# Varying an antibody Fv against OstA

The target is organic solvent tolerance protein OstA from Cyanobacteriota.

Target sequence: MPYGRFRFFATALAISCSAVAVATPTFPQQMGAQQNGNGQALSVRSDIQEADSKTGIVTARGNVVIVYPARQMQATATQAQYFSRERRIVLTGNAYVLQNGNSLRAETITYLVDEGRFIAVPNDNQQVESIYYITDQ

Starting Fv, with heavy (H:) and light (L:) chains each numbered sequentially: VH: QITLKESGPTLVKPTQTLTLTCTFSGFSFDKDVVMLSWIRQPPGKALEWLASIWPGGNANYNPSLKSRLTVTKDTSKNQVVLTMTNMDPVDTATYYCARVYLLEFDYWGQGTLVTVSS VL: DIQMTQSPSSLSTSVGDRVTITCRASQDINRTLAWYQQKPGKAPKLLIYDASKLQSGVASRFSGSGSGTDFTFTISSLQPEDVATYFCQQGRSMPWTFGQGTKLEIK

Modelled complex:
Amino acid sequence: MPYGRFRFFATALAISCSAVAVATPTFPQQMGAQQNGNGQALSVRSDIQEADSKTGIVTARGNVVIVYPARQMQATATQAQYFSRERRIVLTGNAYVLQNGNSLRAETITYLVDEGRFIAVPNDNQQVESIYYITDQ
Amino acid sequence: QITLKESGPTLVKPTQTLTLTCTFSGFSFDKDVVMLSWIRQPPGKALEWLASIWPGGNANYNPSLKSRLTVTKDTSKNQVVLTMTNMDPVDTATYYCARVYLLEFDYWGQGTLVTVSS
Amino acid sequence: DIQMTQSPSSLSTSVGDRVTITCRASQDINRTLAWYQQKPGKAPKLLIYDASKLQSGVASRFSGSGSGTDFTFTISSLQPEDVATYFCQQGRSMPWTFGQGTKLEIK
């Protein structure tokens, strides 16, 4: 199962007013499935990326873009969190997922990495919107 | 150094099937987090995305052309192949192979002009 | 589909002038916008991604801004080698779509 390297866009970190006094290590090369090789790696772009080594949660904040080639998936949202222990990705804020030509739009979309399954939750009293291309093949 | 190069016929008659090959080097399609795409540009007109292929071999197609397009890969040869059926003079264009990183096309081949005429 | 509309369609200015090109998306694409340069007879070259980030190896006179539906591409001081057509591209959803282009010439 392949992994790739993740790049944190440290340029957004340059404006953080954070008192991160310790040298912030080069952050995880991989988000999502923590494996080497192609099939499990994904790429993330965002304004700010944070990793909490105690909880195993990686958070991408602001203008998030995710591409996950092993699942033919791309996604955008205001925020994404990877819960590494649960192997779960949560997209929040006008979340949009495109997978293999099908689309899913909701306020919150949870992707269960091991199951390959999406759970979508709308904003208050709204419905989830999706487009699926149905074929005989 | 990352390179992509398109090859195939430059003249095709109407109704024939076009087959173009993109040969790439300088990156690992299996290991790098990228896709490969076919994009065309009719003379003097806008670029049009045709298709992208994922490392696993699945492809996404422009819906307006999906019934005519097939993209496949041969990883052992570092090649991606576009097949486009039922060519018409309006399909005359320069055809590009390009690499996709995240959401943008970061490296392009030089392109090959395909003219469709009787 | 998300349509991308550029303005102006052509532009003729002098060396040293500031050049501004706009691109409008038919729906919110956040910052998933790239700008390309295409010199006559050549393939497009990526200049800017994520609306405002300069691609490696691209001159600092090129810049971009915007979010949502309205985007601006700027050349701070036009150089002779900047004669080209410039395109925007949205990456929000497939089909990925391009603006019709802006042809830039020097007087």

All structures and outcomes here are inferred from computational predictions rather than measured.

## H:W54Y

Q: What happens when tyrosine replaces H:Trp54 in CDR-H2?

A: Computed binding goes down. Tryptophan lies against the target's Val67, Pro69, Gln72 and Met73, a patch the smaller ring may cover less well. The variant cannot be placed reliably, and the start remains the working design.

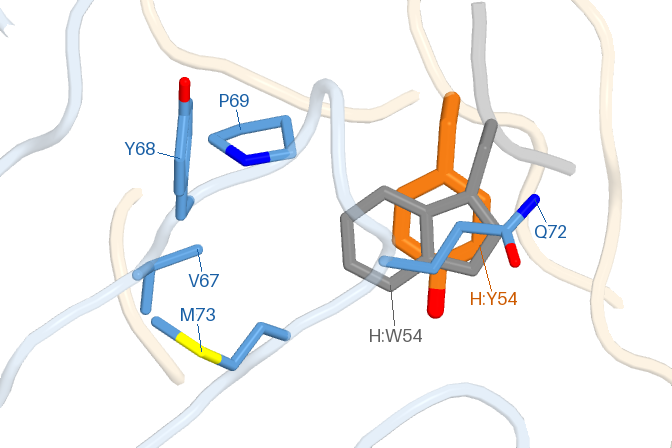
H:W54Y near target Val67, Pro69 and Gln72, with the old side chain gray, the new one orange and target residues blue. The close-ups each come from a single predicted structure, whose polar contacts are dashed; a bond that most other predictions lack is treated as absent in the text.

## H:E104S/L:R92L

Q: What if CDR-H3 and CDR-L3 each exchange a charged residue for an uncharged one?

A: The modelled interface deteriorates sharply. H:Glu104 forms a salt bridge with target Arg45. L:Arg92 hydrogen-bonds to target Thr76 and touches Tyr96, but sits near the like-charged Arg105. With paired replacements and no dependable structure, neither can be singled out.

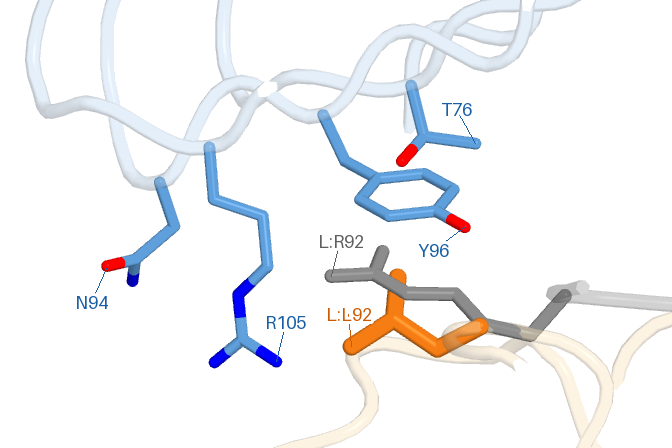
L:R92L beside target Thr76, Tyr96 and Arg105.

## H:K31Q/L:D50W

Q: How do glutamine in CDR-H1 and tryptophan in CDR-L2 fare together?

A: They are predicted to be strongly deleterious. H:Lys31 contacts target Asn38, partly through a backbone hydrogen bond, and L:Asp50 rests against target Arg45. A bulky ring may suit that arginine less than an acid does, but the variant's placement is uncertain.

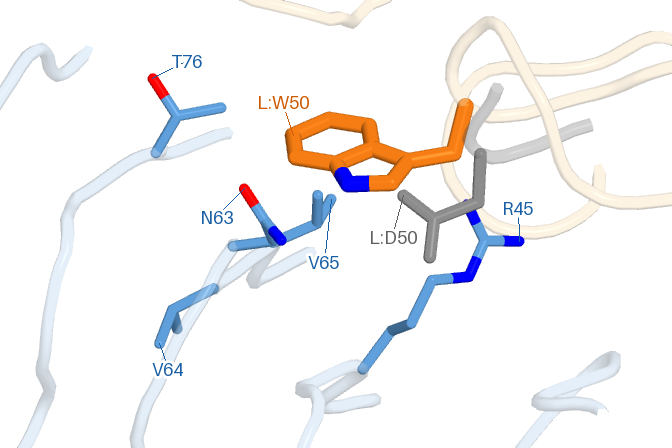
L:D50W among target Arg45, Asn63 and Val65.

## H:F29D

Q: What follows when H:Phe29 in CDR-H1 becomes aspartate?

A: Computed binding drops steeply, leaving no clear binding mode. Phenylalanine only grazes target Asn38, so contacts do not explain this. The ring may support the loop's shape.

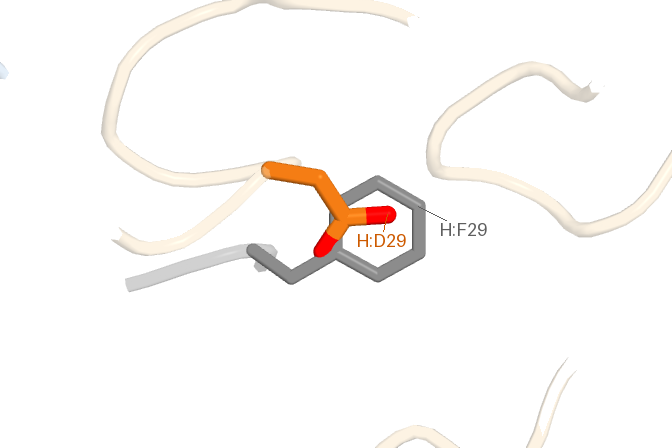
H:F29D, with no target residue near enough to draw.

## H:L102I

Q: Does it matter whether H:Leu102 in CDR-H3 becomes its isomer, isoleucine?

A: The replacement is predicted to weaken binding. Leucine fits against target Ser43, Arg45 and Val67. Branching closer to the backbone may spoil that fit, though no trustworthy structure shows it.

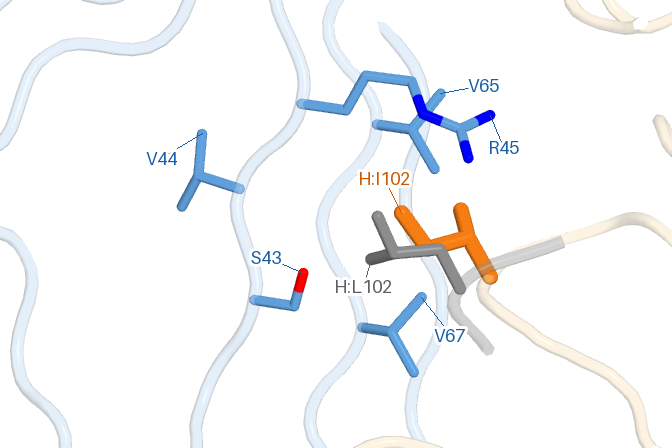
H:L102I facing target Ser43, Arg45 and Val67.

## H:L103D/L:R31T

Q: What about aspartate in CDR-H3 with threonine in CDR-L1?

A: The modelled interface deteriorates greatly. H:Leu103 covers target Val65, while L:Arg31 pairs with target Asp47 and touches Asn63. The new arrangement is unresolved, but a charge against valine or the lost salt bridge could be responsible.

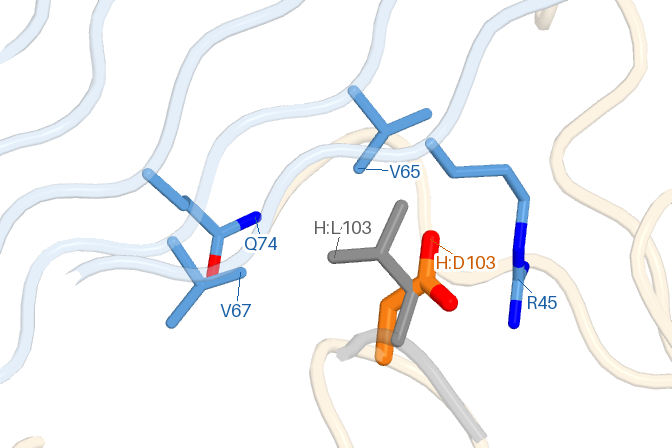
H:L103D laid onto the earlier design's pose, near target Val65, Val67 and Gln74.

## L:K53E

Q: What does reversing the charge of L:Lys53 in CDR-L2 do?

A: It is predicted to weaken binding severely, and the Fv finds no settled position. The lysine has no consistent target contact to account for this, although longer-range electrostatics might.

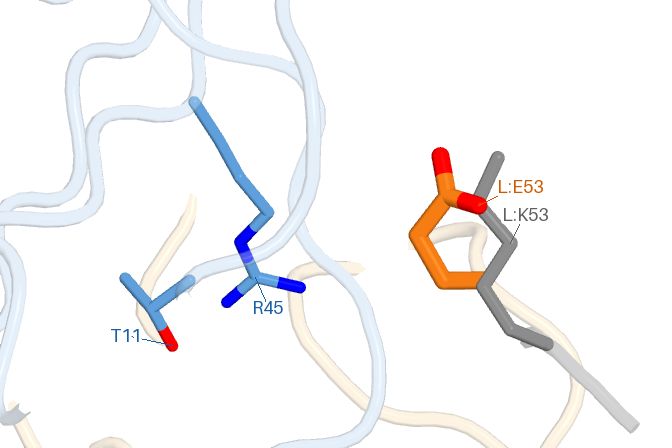
L:K53E with target Thr11 and Arg45.

## L:R92S

Q: How does serine fare in place of L:Arg92?

A: It is predicted to be deleterious. Serine removes the positive charge near target Arg105 but is probably too short to reach Thr76 and Tyr96. The variant's geometry remains uncertain.

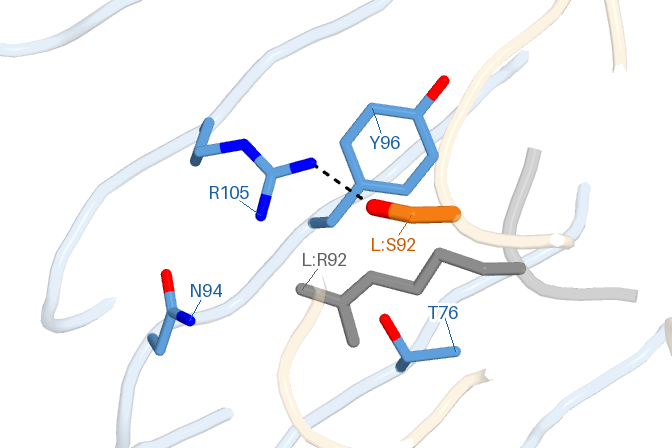
L:R92S near target Thr76, Tyr96 and Arg105.

## H:V33T/L:S93N

Q: What comes of threonine in CDR-H1 with asparagine in CDR-L3?

A: The modelled interface improves, and this becomes the working design. H:Thr33 keeps valine's contact with target Pro69, adds Ala41, Leu42 and Ser43, and hydrogen-bonds to Ser43. L:Ser93 rests on target Tyr96, whereas L:Asn93 only brushes Tyr96 and Leu98.

As the Fv shifts, H:Leu102 reaches target Val65 and L:Asp50 forms a salt bridge with target Arg45. The threonine hydroxyl plausibly helps, but neither replacement is tested alone.

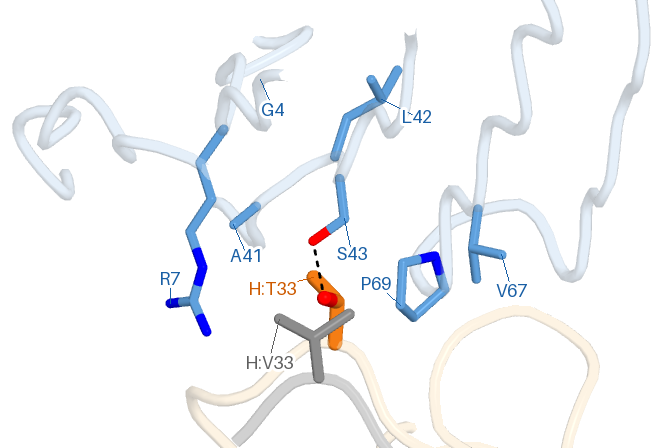
H:V33T among target Ala41, Leu42, Ser43 and Pro69.

## H:W54Y with H:Thr33 and L:Asn93 in place

Q: How does tyrosine compare with H:Trp54 in this setting?

A: Computed binding falls sharply. Tyrosine retains target Pro69 and Gln72 but loses Val67, suggesting that the larger ring's reach matters. The Fv moves, and L:Asp50 loses its salt bridge to target Arg45.

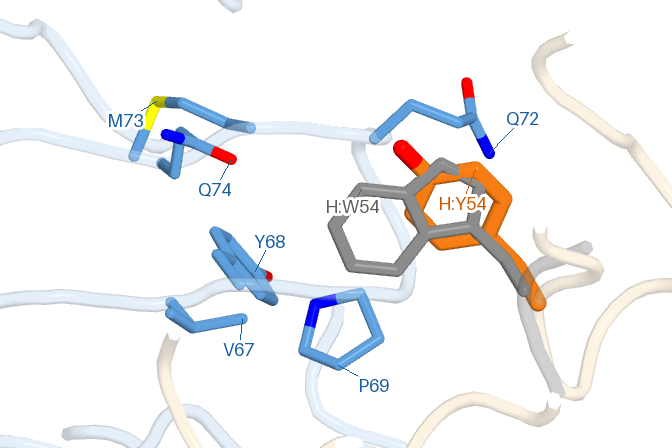
H:W54Y against target Val67, Pro69 and Gln72.

## H:L102E

Q: What if H:Leu102 becomes glutamate?

A: The modelled interface deteriorates. Glutamate forms a salt bridge with target Arg45 and still touches Val67, but gives up Val65. In the shifted complex, L:Arg31 pairs with target Asp47, while H:Thr33 loses its hydrogen bond to target Ser43. Added charge pairs apparently cannot make up for those losses.

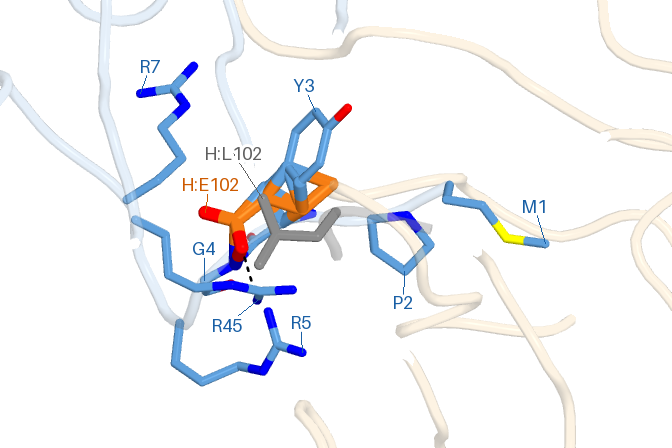
H:L102E with target Arg45, Arg5 and Arg7.

## H:L102T/L:D50W

Q: And threonine at that position, combined with tryptophan in CDR-L2?

A: The pair is predicted to be highly deleterious. It removes both the leucine that covers target Arg45, Val65 and Val67 and the aspartate that pairs with Arg45. Either loss could matter, and no reliable complex emerges.

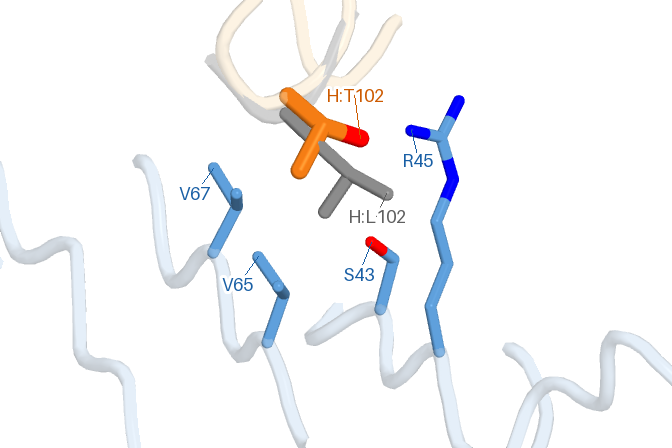
H:L102T near target Arg45, Val65 and Val67.

## H:L102F

Q: What does phenylalanine do in place of H:Leu102?

A: It is predicted to strengthen binding and joins the working design. H:Phe102 keeps target Arg45, Val65 and Val67, adds Ser43 and Val44, and makes a backbone hydrogen bond to Gln74. A broad nonpolar ring seems to cover these strands better than the other side chains tried.

The Fv also shifts: H:Thr33 trades target Ala41 for Val67, L:Arg92 gains a hydrogen bond to target Asn94, and H:Asn58 loses its bond to target Gln72.

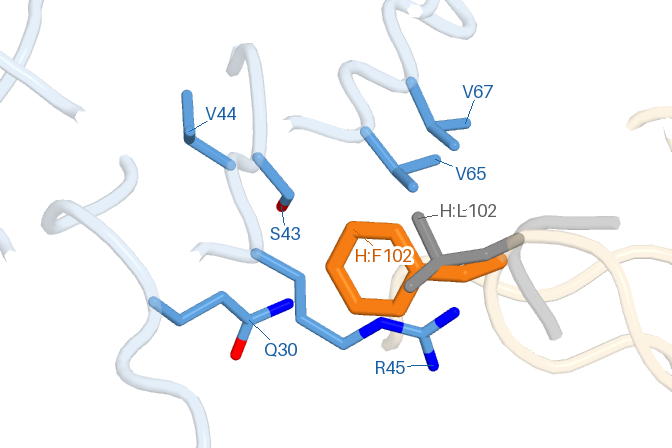
H:L102F over target Ser43, Val44, Arg45, Val65 and Val67.

## L:R92L

Q: What happens when leucine replaces L:Arg92, this time leaving H:Glu104 unchanged?

A: Computed binding goes up, and the replacement is kept. Leucine surrenders hydrogen bonds to target Thr76 and Asn94 but stays against Tyr96 and gains a backbone hydrogen bond to Gln74. Given the serine result, the benefit may come from shedding charge near Arg105 while retaining bulk.

Nearby, L:Asp28 and L:Asn30 gain hydrogen bonds to target Arg105 and Asn94, respectively, and target Gln74 now touches H:Leu103 instead of H:Trp54.

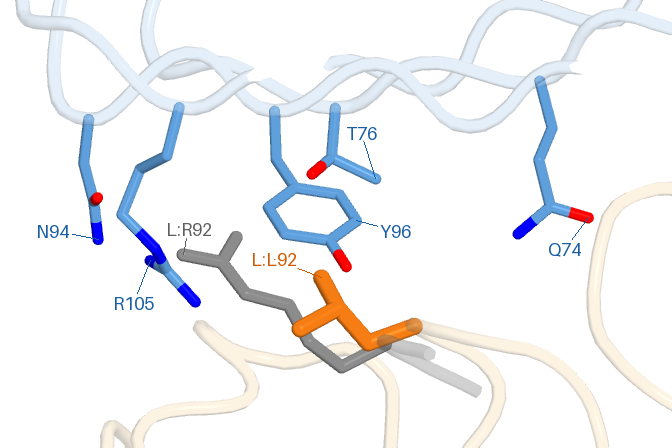
L:R92L among target Gln74, Tyr96 and Arg105.

## H:Y101Q/L:D50Q

Q: What is the effect of placing glutamines in CDR-H3 and CDR-L2?

A: It is predicted to be neutral, so the working design stands. H:Gln101, like the tyrosine, only skims target Arg45. L:Gln50 swaps the salt bridge with Arg45 for a hydrogen bond and touches target Asn63, which may compensate. H:Thr33 trades target Val67 for Ala41, and L:Asn30 loses its bond to target Asn94's backbone.

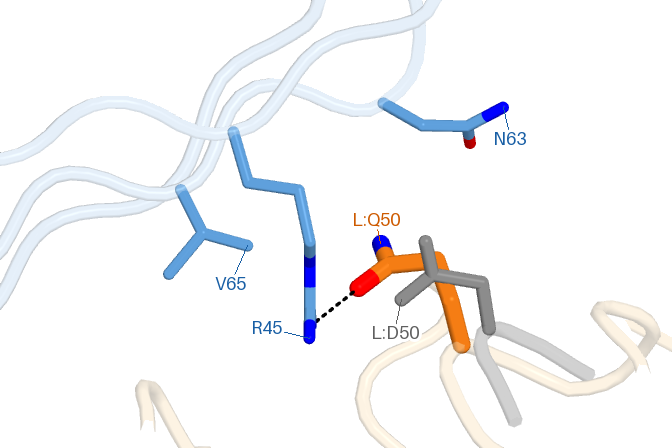
L:D50Q beside target Arg45, Asn63 and Val65.

## H:W54I

Q: How does isoleucine compare with H:Trp54?

A: It is predicted to weaken binding. Isoleucine keeps target Pro69 but misses Val67 and Gln72. As the Fv moves, H:Thr33 slips off target Pro69 and H:Asn58 off Gln72. Hydrophobicity without tryptophan's breadth appears insufficient.

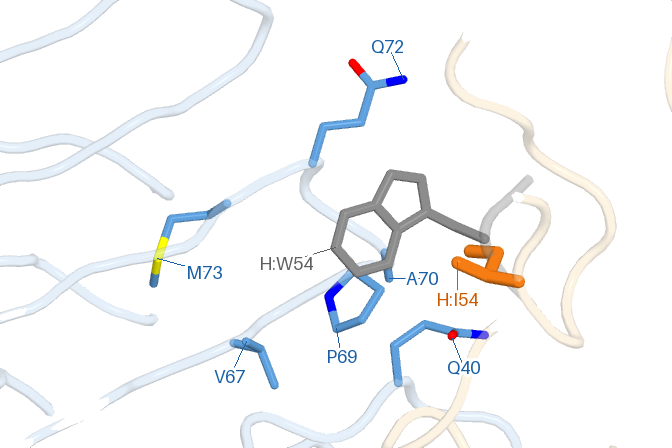
H:W54I near target Val67, Pro69 and Gln72.

## L:L92I

Q: Does it matter whether L:Leu92 becomes isoleucine?

A: Computed binding stays about level, and leucine is retained. Both residues lie against target Tyr96 and make a backbone hydrogen bond to Gln74, so this site seems to tolerate either branching pattern.

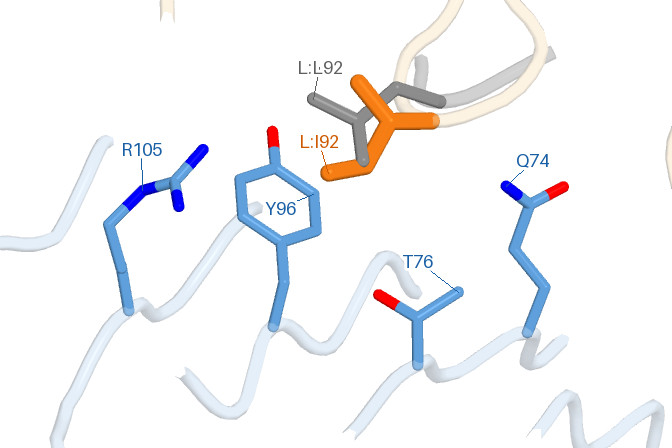
L:L92I beside target Gln74 and Tyr96.

## What the predictions favor

The best design carries H:V33T/H:L102F/L:R92L/L:S93N. Its interface is confidently modelled, and its predicted binding is far stronger than the start's.

Final sequence: VH: QITLKESGPTLVKPTQTLTLTCTFSGFSFDKDTVMLSWIRQPPGKALEWLASIWPGGNANYNPSLKSRLTVTKDTSKNQVVLTMTNMDPVDTATYYCARVYFLEFDYWGQGTLVTVSS VL: DIQMTQSPSSLSTSVGDRVTITCRASQDINRTLAWYQQKPGKAPKLLIYDASKLQSGVASRFSGSGSGTDFTFTISSLQPEDVATYFCQQGLNMPWTFGQGTKLEIK

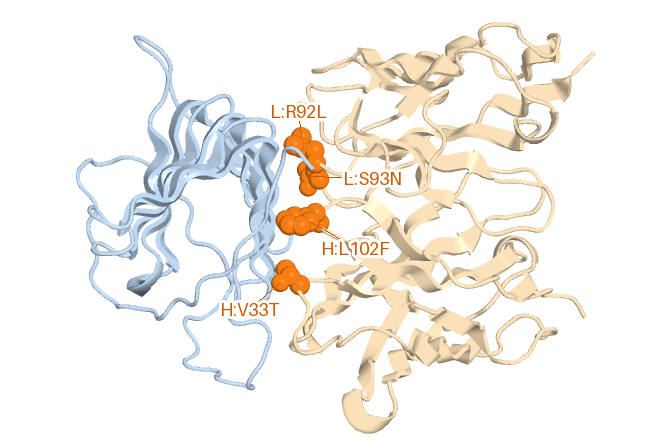
The final complex, with the target pale blue, the binder pale orange and side chains that differ from the start as orange spheres.

The predictions favor broad aromatic side chains over the target's nonpolar patch: H:Phe102 across Ser43 to Arg45, Val65 and Val67, and H:Trp54 across Val67, Pro69 and Gln72. H:Leu103 adds cover for target Val65, and the small, polar H:Thr33 hydrogen-bonds to target Ser43. At L:92, leucine or isoleucine suits target Tyr96 without bringing positive charge toward Arg105.

Complementary polar groups surround this core in the model. H:Glu104 and L:Asp50 pair with target Arg45, although glutamine appears tolerable at L:50. L:Lys53 pairs with target Asp47, and L:Asp28 with target Arg105.

The predictions disfavor smaller side chains at H:54, isoleucine or glutamate at H:102, serine at L:92, and acids in place of H:Phe29 or L:Lys53. L:D50W, H:L102T, H:L103D and H:E104S are also suspect, though each appears only alongside another replacement.